A glutamine sits in a loop of our target, a CBS domain-containing protein, at a site that also takes in helices rich in charged side chains.

Target sequence: MRSIKVRDCMTPQVITIPPTMEVVEAIRILLENDITAVPVVDENGGLVGILSETDCLQGTLMGGYFSQEGSIVGESMTRDVLTVSPYDDIITAYEHFMKAHAFRVPVIEDSALVGMLSPKDVMSAVLEFYETPTTHKAV

Starting antibody Fv: VH: EVTLKESGPALVKPTQTLTLTCTFSGFSGSVSVVPAGWIRQPPGKALEWLANIGVDDQKYYNPSLKNRLTISKDTSKNQVVLTMTNMDPVDTATYYCARLSNSYIKVWGQGTMVTVSS VL: DIQMTQSPSSLSASVGDRVTITCLASEDIYNGLAWYQQKPGKAPKLLIYARNKLQSGVPSRFSGSGSGTDYTLTISSLQPEDFATYYCQQYYANSSTFGGGTKVEIK

Predicted complex (target, then binder):
């Protein structure tokens, strides 16, 4: 059985946000684009964090709910971001999801953000593999 | 969902600068929170990508047209603006505004025909 | 700059036929591929994104497949309303490109 690679099921070309953005605006972006987490990149395109729905709630409900100023993405984001390579197999990616308790991870190739991977992406690829007549089709 | 409407001149003379605007409207249709783009199609020919602008205001241009194109957002008017310099008759096309998702086009505008002629 | 080679440029088929359209990318695009349908005088419409994900409201007879550089749109049983021109688009690179299009004519 041929292994399924991260590149075979990742979501390429992702929305990113800067760390200087207000968290309320980031919430609007997550909602309007139907995404649960977004990579945070600096002005050079370097990955500096990830902002999840949970991070947004913590930043607003715990940090800014009772103040007159909102928090910014850089203050609420997760900085210790586990990433995967497009050439990793999905078992490696699954172990990262379990270890990090994160369900959307950035895919990095040669220091560049090339996509995002979620368990739903992996499940879709697995389903396609079992429903496809040929075992040589990439997933 | 969001509705897109392109506006601008139907006729442009060679060497002039074309400015097209795309107005976003509808439920939660703010240009500040969704990526947008422009595509054109010469009569009877294939689609050609022109430019994208992200929620982070990152801008990407077709390399063969890069020196001629500028894309921007005007959030006060809820618009995406495309400017194309030094127009030529070969630039005659229907120009489409786009609401993007992950850089693919989720919603197309109806398109506006621009003719470049003396 | 990633070139997209779409084939065939046109085809004729009967209602009920299985139709296959291919796009070849000049380099890996990591499933960053969408398919659009365009009927005469209308704006294009999204059919498939991420190579194989069906847009809401698109009939299940449309499917996408492929990986790496080779991608395919399949219409499992052609219907009269499927007369249109179809385009692929790679959106993996920052500079996006479309294929040249495939005109599908109903016999």
């Amino acid at each position: 059985m041929r292994s399924i690679k991260v590149r075979d099921c990742m979501t390429p070309q992702v929305i990113t946000i800067p760390p200087t953005m207000e968290v309320v605006e980031a919430i609007r972006i997550l909602l309007e684009n139907d995404i649960t987490a977004v990579p945070v990149v600096d002005e050079n395109g370097g990955l500096v964090g990830i902002l999840s729905e949970t991070d947004c709630l913590q930043g607003t409900l715990m940090g800014g709910y009772f103040s007159q100023e909102g928090s910014i993405v850089g203050e609420s984001m997760t900085r210790d971001v586990l990433t995967v390579s497009p050439y990793d197999d999905i078992i490696t990616a699954y172990e990262h999801f379990m270890k990090a308790h994160a369900f959307r991870v950035p895919v990095i190739e040669d220091s560049a953000l090339v996509g995002m991977l979620s368990p739903k992406d992996v499940m879709s690829a697995v389903l396609e593999f079992y429903e496809t007549p040929t075992t040589h089709k990439a997933v | 969902e969001v509705t897109l409407k392109e506006s601008g001149p139907a006729l442009v003379k060679p060497t002039q600068t074309l400015t097209l605007t795309c107005t976003f409207s509808g439920f939660s249709g703010s240009v500040s929170v969704v990526p947008a783009g422009w595509i054109r199609q010469p009569p009877g020919k294939a689609l050609e990508w022109l430019a994208n602008i992200g929620v982070d205001d990152q801008k990407y241009y077709n390399p063969s047209l890069k020196n001629r194109l500028t894309i921007s957002k005007d959030t006060s008017k809820n618009q995406v603006v495309l400017t194309m310099t030094n127009m030529d008759p070969v630039d005659t096309a229907t120009y489409y505004c786009a609401r993007l998702s992950n850089s693919y086009i989720k919603v197309w505008g109806q398109g506006t025909m621009v003719t470049v002629s003396s | 700059d990633i070139q997209m080679t779409q084939s065939p440029s046109s085809l004729s088929a009967s209602v009920g036929d299985r139709v296959t359209i291919t796009c070849l990318a000049s380099e890996d695009i990591y499933n960053g591929l969408a398919w659009y349908q365009q009927k005469p005088g209308k704006a294009p419409k999204l059919l498939i994104y991420a190579r194989n994900k069906l847009q809401s409201g698109v009939p299940s007879r449309f499917s996408g497949s492929g990986s790496g550089t080779d991608y395919t749109l399949t219409i499992s049983s052609l219907q009269p309303e499927d007369f249109a021109t179809y385009y692929c688009q790679q959106y993996y690179a920052n500079s996006s490109t479309f294929g040249g299009g495939t005109k599908v004519e109903i016999k």

That glutamine is Q13. Antibody residues are marked heavy or light and numbered sequentially along each chain; unmarked residues belong to the target. All structures and outcomes here come from computation, not from experiment.

## Mutant 1

Problem: Heavy R99 hydrogen-bonds to the E32 backbone, light Y30 rests against R7, and light Y91 grazes Q13. What do we expect of heavy R99F + light Y30F + light Y91H?

Solution: Predicted binding is greatly diminished. No reliable pose emerges, and we cannot single out a cause. The starting design remains our template, the best so far.

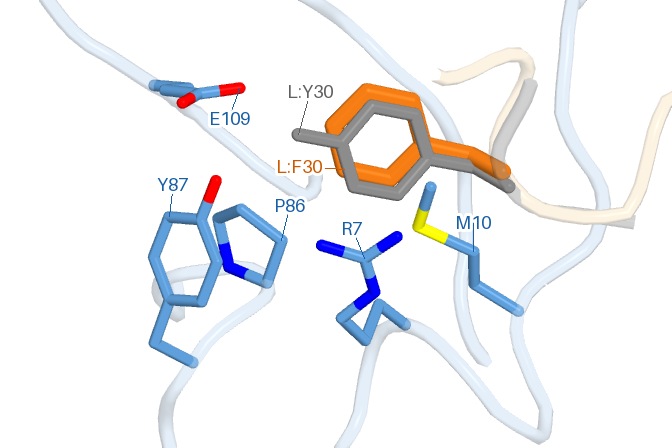
Light Y30F near target R7 and M10, with the old side chain gray, the new one orange and target residues blue. In every panel, a dashed line is a polar contact in that particular model; the text goes by what most predictions agree on, which may be fewer bonds.

## Mutant 2

Problem: Light K53 only brushes D121. How does predicted affinity change with light K53N?

Solution: It falls sharply, and the antibody cannot be placed with confidence. So faint a contact hardly explains this, though attraction between lysine and aspartate may matter.

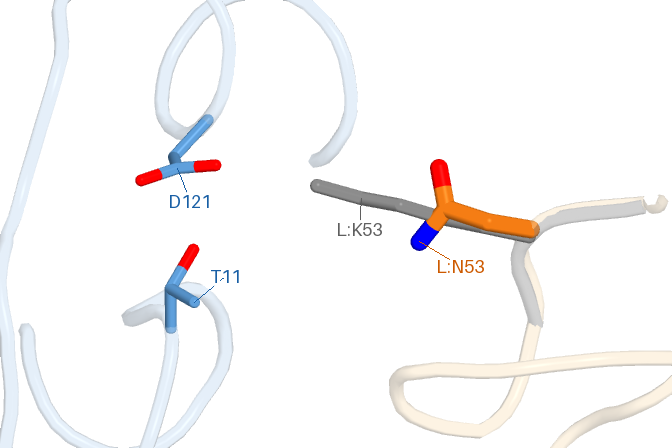
Light K53N near target T11 and D121.

## Mutant 3

Problem: Heavy S103 lies against Q13 and hydrogen-bonds to it. What happens if we go with heavy S103G?

Solution: Modelled binding improves greatly, and this becomes the template. Glycine scarcely meets Q13, but light Y91 now packs against P12, and light Y92 against M10. Losing the side chain may let neighboring loops settle closer.

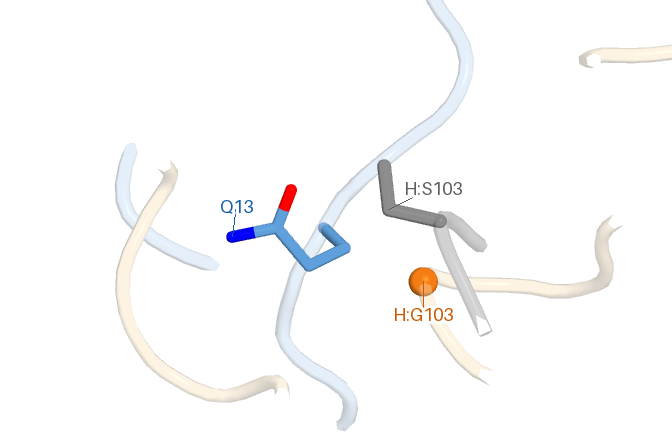
Heavy S103G beside target Q13.

## Mutant 4

Problem: Heavy V33 contacts I29 and E32, its backbone bonding to N33. Heavy G103 grazes Q13, and light Y91 rests on P12. What should come of heavy V33S + heavy G103S + light Y91F?

Solution: We expect diminished binding. Heavy S33 keeps those contacts and adds R28, but the pose shifts, light F91 moves to Q13, and heavy N102 and light Y92 lose hydrogen bonds to Q13. Restoring heavy S103 probably contributes, given mutant 3.

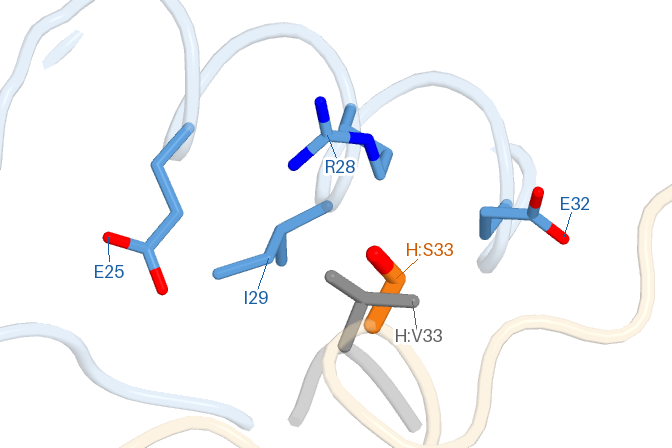
Heavy V33S among target E25, R28, I29 and E32.

## Mutant 5

Problem: Heavy F27 has no lasting contact, heavy R99 holds E32 by hydrogen bond and salt bridge, and light Y91 meets P12. Where does predicted affinity go with heavy F27W + heavy R99S + light Y91F?

Solution: It drops steeply, leaving no trustworthy pose. Serine cannot replace arginine's reach or charge, which is one plausible cause.

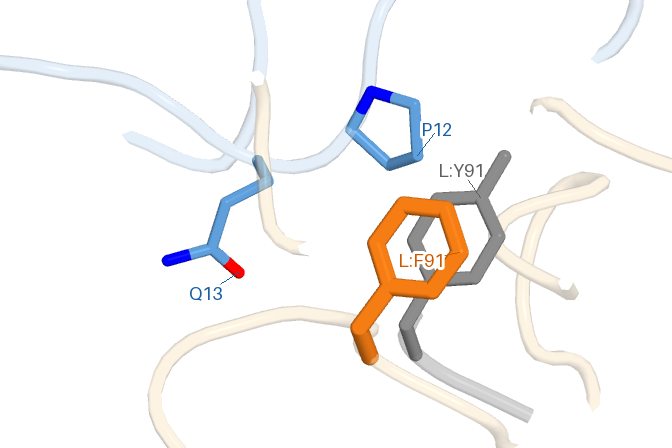
Light Y91F beside target P12 and Q13.

## Mutant 6

Problem: Heavy R99 pairs with E32, light Y30 packs and hydrogen-bonds with R7, and light N31 bonds to the D8 backbone. What happens with heavy R99L + light Y30E + light N31Y?

Solution: Predicted binding gets much weaker. The pose is uncertain, perhaps because three polar attachments are disturbed together.

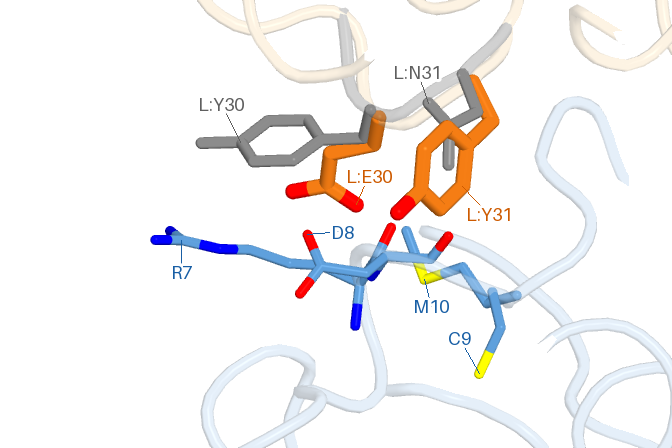
Light Y30E + light N31Y, laid onto the template's pose near target R7 and D8.

## Mutant 7

Problem: Heavy R99 holds E32, light N52 skims E128, and light Y91 leans on P12. What is the expected outcome of heavy R99H + light N52K + light Y91Q?

Solution: Binding is predicted to diminish. Light K52 gains a salt bridge to E128, but heavy H99 has no steady partner, light Q91 only brushes P12 and Q13, and heavy-chain contacts with I15 and T16 are lost. The losses apparently outweigh the gains.

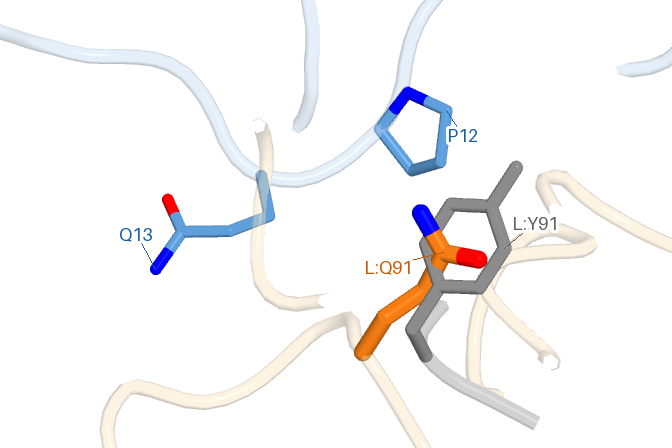
Light Y91Q beside target P12 and Q13.

## Mutant 8

Problem: Again heavy R99 holds E32, heavy G103 grazes Q13, and light Y91 meets P12. How does predicted affinity respond to heavy R99Y + heavy G103A + light Y91P?

Solution: It falls a long way, with no dependable pose to inspect. Lost charge, added bulk or proline's constrained backbone could each contribute.

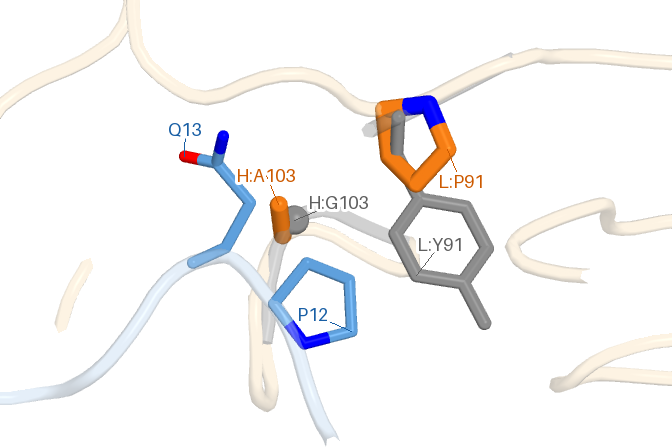
Light Y91P + heavy G103A, laid onto the template's pose near target P12 and Q13.

## Mutant 9

Problem: Heavy D56 packs and hydrogen-bonds with T16. Light Y92 covers M10 and P12, and its backbone, like that of light A93, bonds to Q13. What if we choose heavy D56N + light Y92F + light A93S?

Solution: Modelled binding gets weaker. Heavy N56 moves to I17 and P18, light F92 keeps only P12, and light S93 hardly reaches Q13. A looser hold on this target loop is the likely reason.

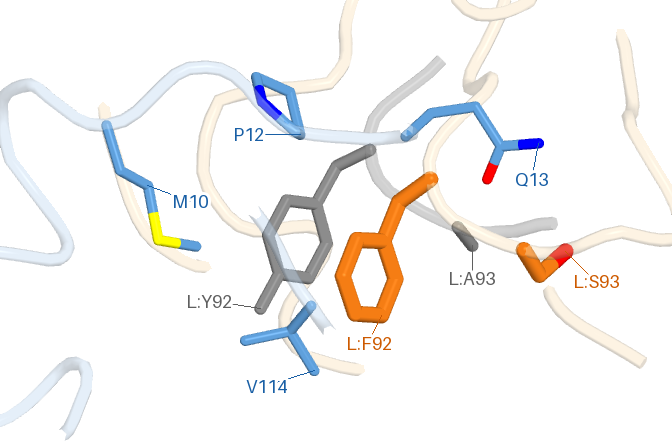
Light Y92F + light A93S near target M10, P12 and Q13.

## Mutant 10

Problem: Heavy S28 hydrogen-bonds to E32, heavy V33 fits against I29 and E32, and light R51 forms a salt bridge with E128. What do we expect of heavy S28D + heavy V33Y + light R51Q?

Solution: Much poorer binding is predicted, and no convincing pose appears. Repulsion from E32, crowding by tyrosine and loss of the salt bridge are all possible causes.

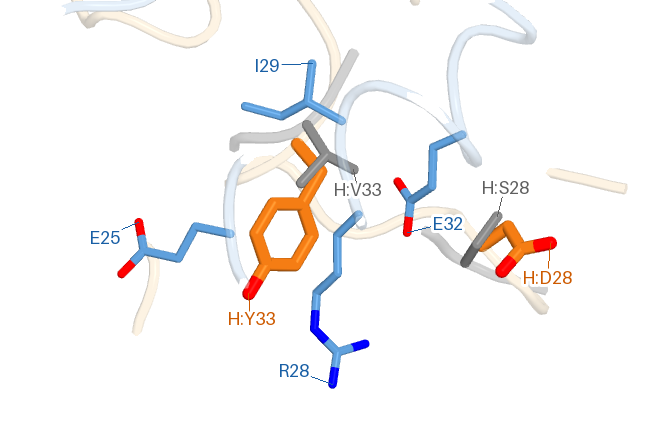
Heavy V33Y + heavy S28D near target R28, I29 and E32.

## Mutant 11

Problem: Heavy D56 bonds to T16, heavy R99 holds E32, and heavy G103 skims Q13. How does predicted affinity change with heavy D56L + heavy R99L + heavy G103D?

Solution: It plunges, and the pose is unresolved. Leucine side chains cannot hydrogen-bond, and aspartate may fit poorly where even serine is disfavored.

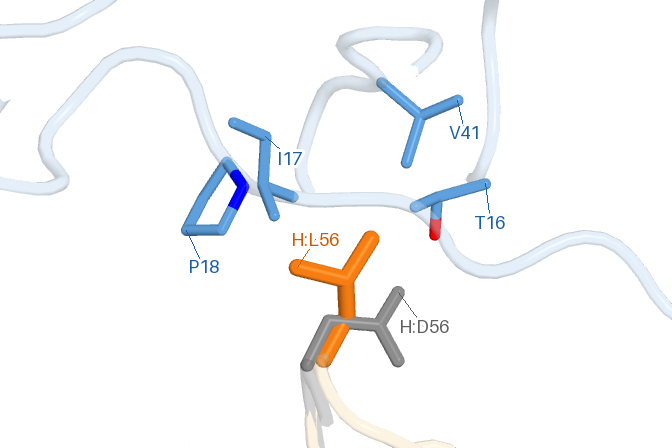
Heavy D56L, laid onto the template's pose near target T16, I17 and P18.

## Mutant 12

Problem: Heavy Q58 has no steady partner, light Y30 engages R7, and light Y92 covers M10 and P12. What happens with heavy Q58E + light Y30G + light Y92W?

Solution: Predicted binding improves, giving a new template. Heavy E58 stays unengaged and light G30 only brushes R7 and D8, while light W92 spans R7, M10 and P12. Light D28 gains a salt bridge to R7. Removing one ring may make room for a larger one nearby.

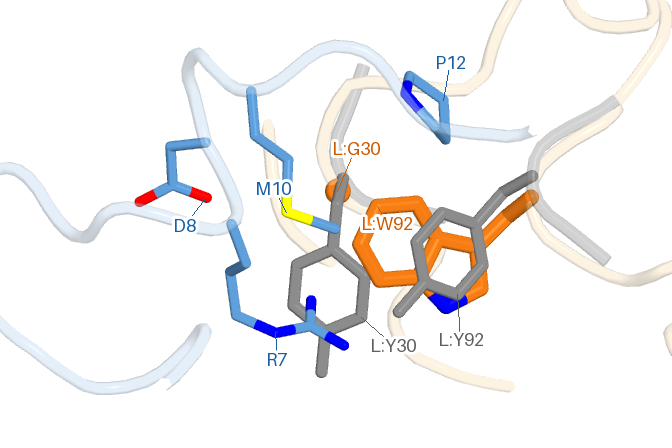
Light Y92W + light Y30G near target R7, D8, M10 and P12.

## Mutant 13

Problem: Heavy E58 makes no lasting target contact. What is the expected outcome of heavy E58Q?

Solution: Predicted binding is about unchanged, so the template stays. Glutamine also finds no partner, though heavy D56 regains packing against T16. The preceding gain therefore probably comes from the light-chain pair.

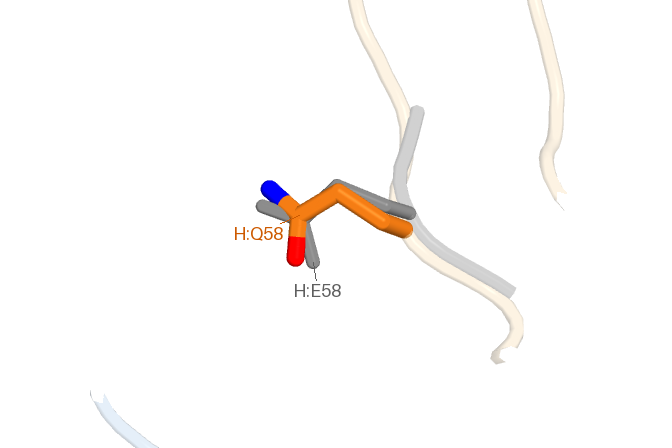
Heavy E58Q, with no target residue close enough to draw.

## Mutant 14

Problem: Light A93 hydrogen-bonds to Q13 through its backbone. What does light A93S do to predicted affinity?

Solution: It holds roughly steady, and we keep the template. Serine makes the same backbone bond, suggesting that mutant 9 suffers from its other substitutions or their combination.

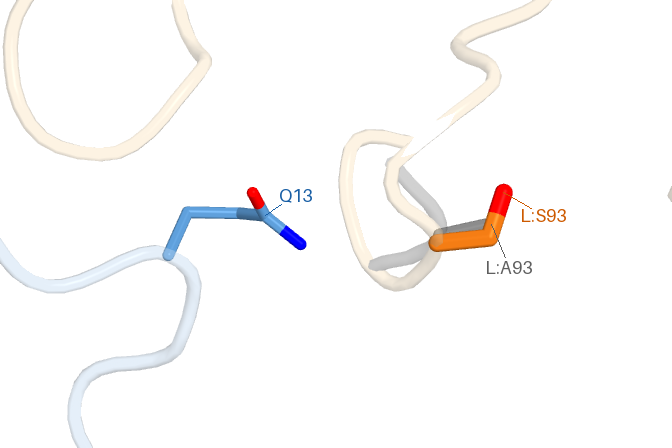
Light A93S beside target Q13.

## Mutant 15

Problem: Heavy D56 bonds to T16, while heavy E58 is unengaged. Light N31 lies against D8 and C9 and bonds to the backbones of R7 and M10. What if we go with heavy D56A + heavy E58Q + light N31S?

Solution: Modelled binding improves, and all three substitutions are kept. Heavy A56 merely grazes T16 and P18, and heavy Q58 takes over the T16 hydrogen bond. Light S31 retains both bonds, though heavy S32 loses its bond to E25. Since heavy E58Q alone changes little, any benefit from it probably depends on its companions.

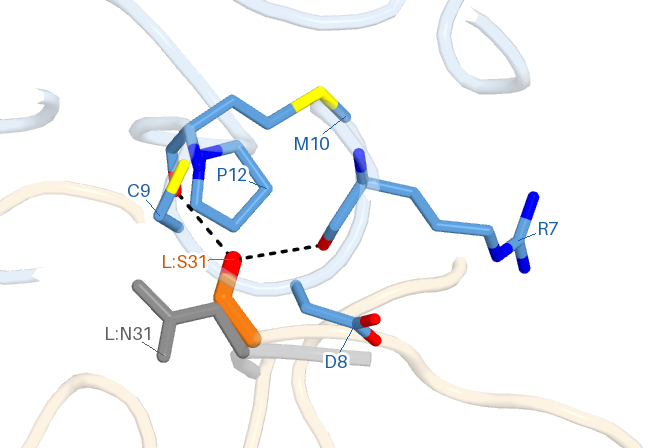
Light N31S near target R7, D8, C9 and M10.

## What the target asks of a binder

Mutant 15 is the best design overall, with predicted binding far better than the start. It carries heavy D56A + heavy S103G + light Y30G + light N31S + light Y92W.

Final sequence: VH: EVTLKESGPALVKPTQTLTLTCTFSGFSGSVSVVPAGWIRQPPGKALEWLANIGVADQKYYNPSLKNRLTISKDTSKNQVVLTMTNMDPVDTATYYCARLSNGYIKVWGQGTMVTVSS VL: DIQMTQSPSSLSASVGDRVTITCLASEDIGSGLAWYQQKPGKAPKLLIYARNKLQSGVPSRFSGSGSGTDYTLTISSLQPEDFATYYCQQYWANSSTFGGGTKVEIK

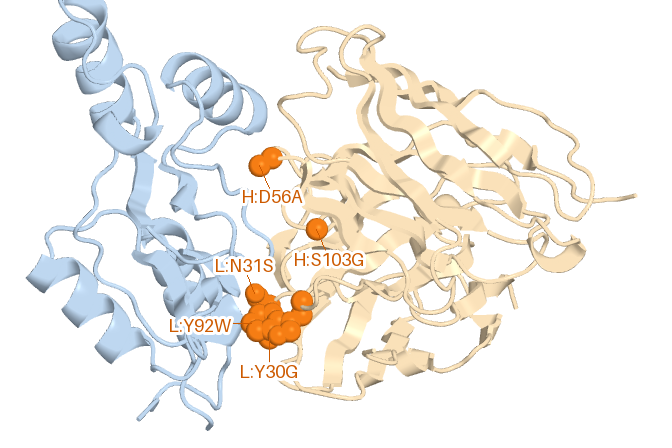
The whole final complex, target pale blue and binder pale orange, with side chains that differ from the start as orange spheres.

The predictions favor a close fit around Q13, with hydrogen bonds from heavy N102, light N94 and the backbone of light residues 91 to 93. Glycine at heavy 103 is the only gain shown by a lone substitution. Aromatic rings suit the neighboring surface: light Y91 on P12, and light W92 across R7, M10 and P12, paired with glycine at light 30. Light 93 accepts alanine or serine.

Farther out, the predictions favor compact hydrophobic side chains, heavy V33 and heavy V55, against I29, and polar ones, heavy Q58 and light S31, at T16 and the M10 backbone. Heavy R99 reaches the E32 backbone, and opposite charges pair light D28 with R7, light R51 with E128, and light K53 with D121.

They argue against asparagine at light 53 and against adding a side chain at heavy 103. Every mutant replacing heavy R99, heavy V33 or light Y91 also fares worse, although always alongside other substitutions, so the individual importance of these residues remains an inference.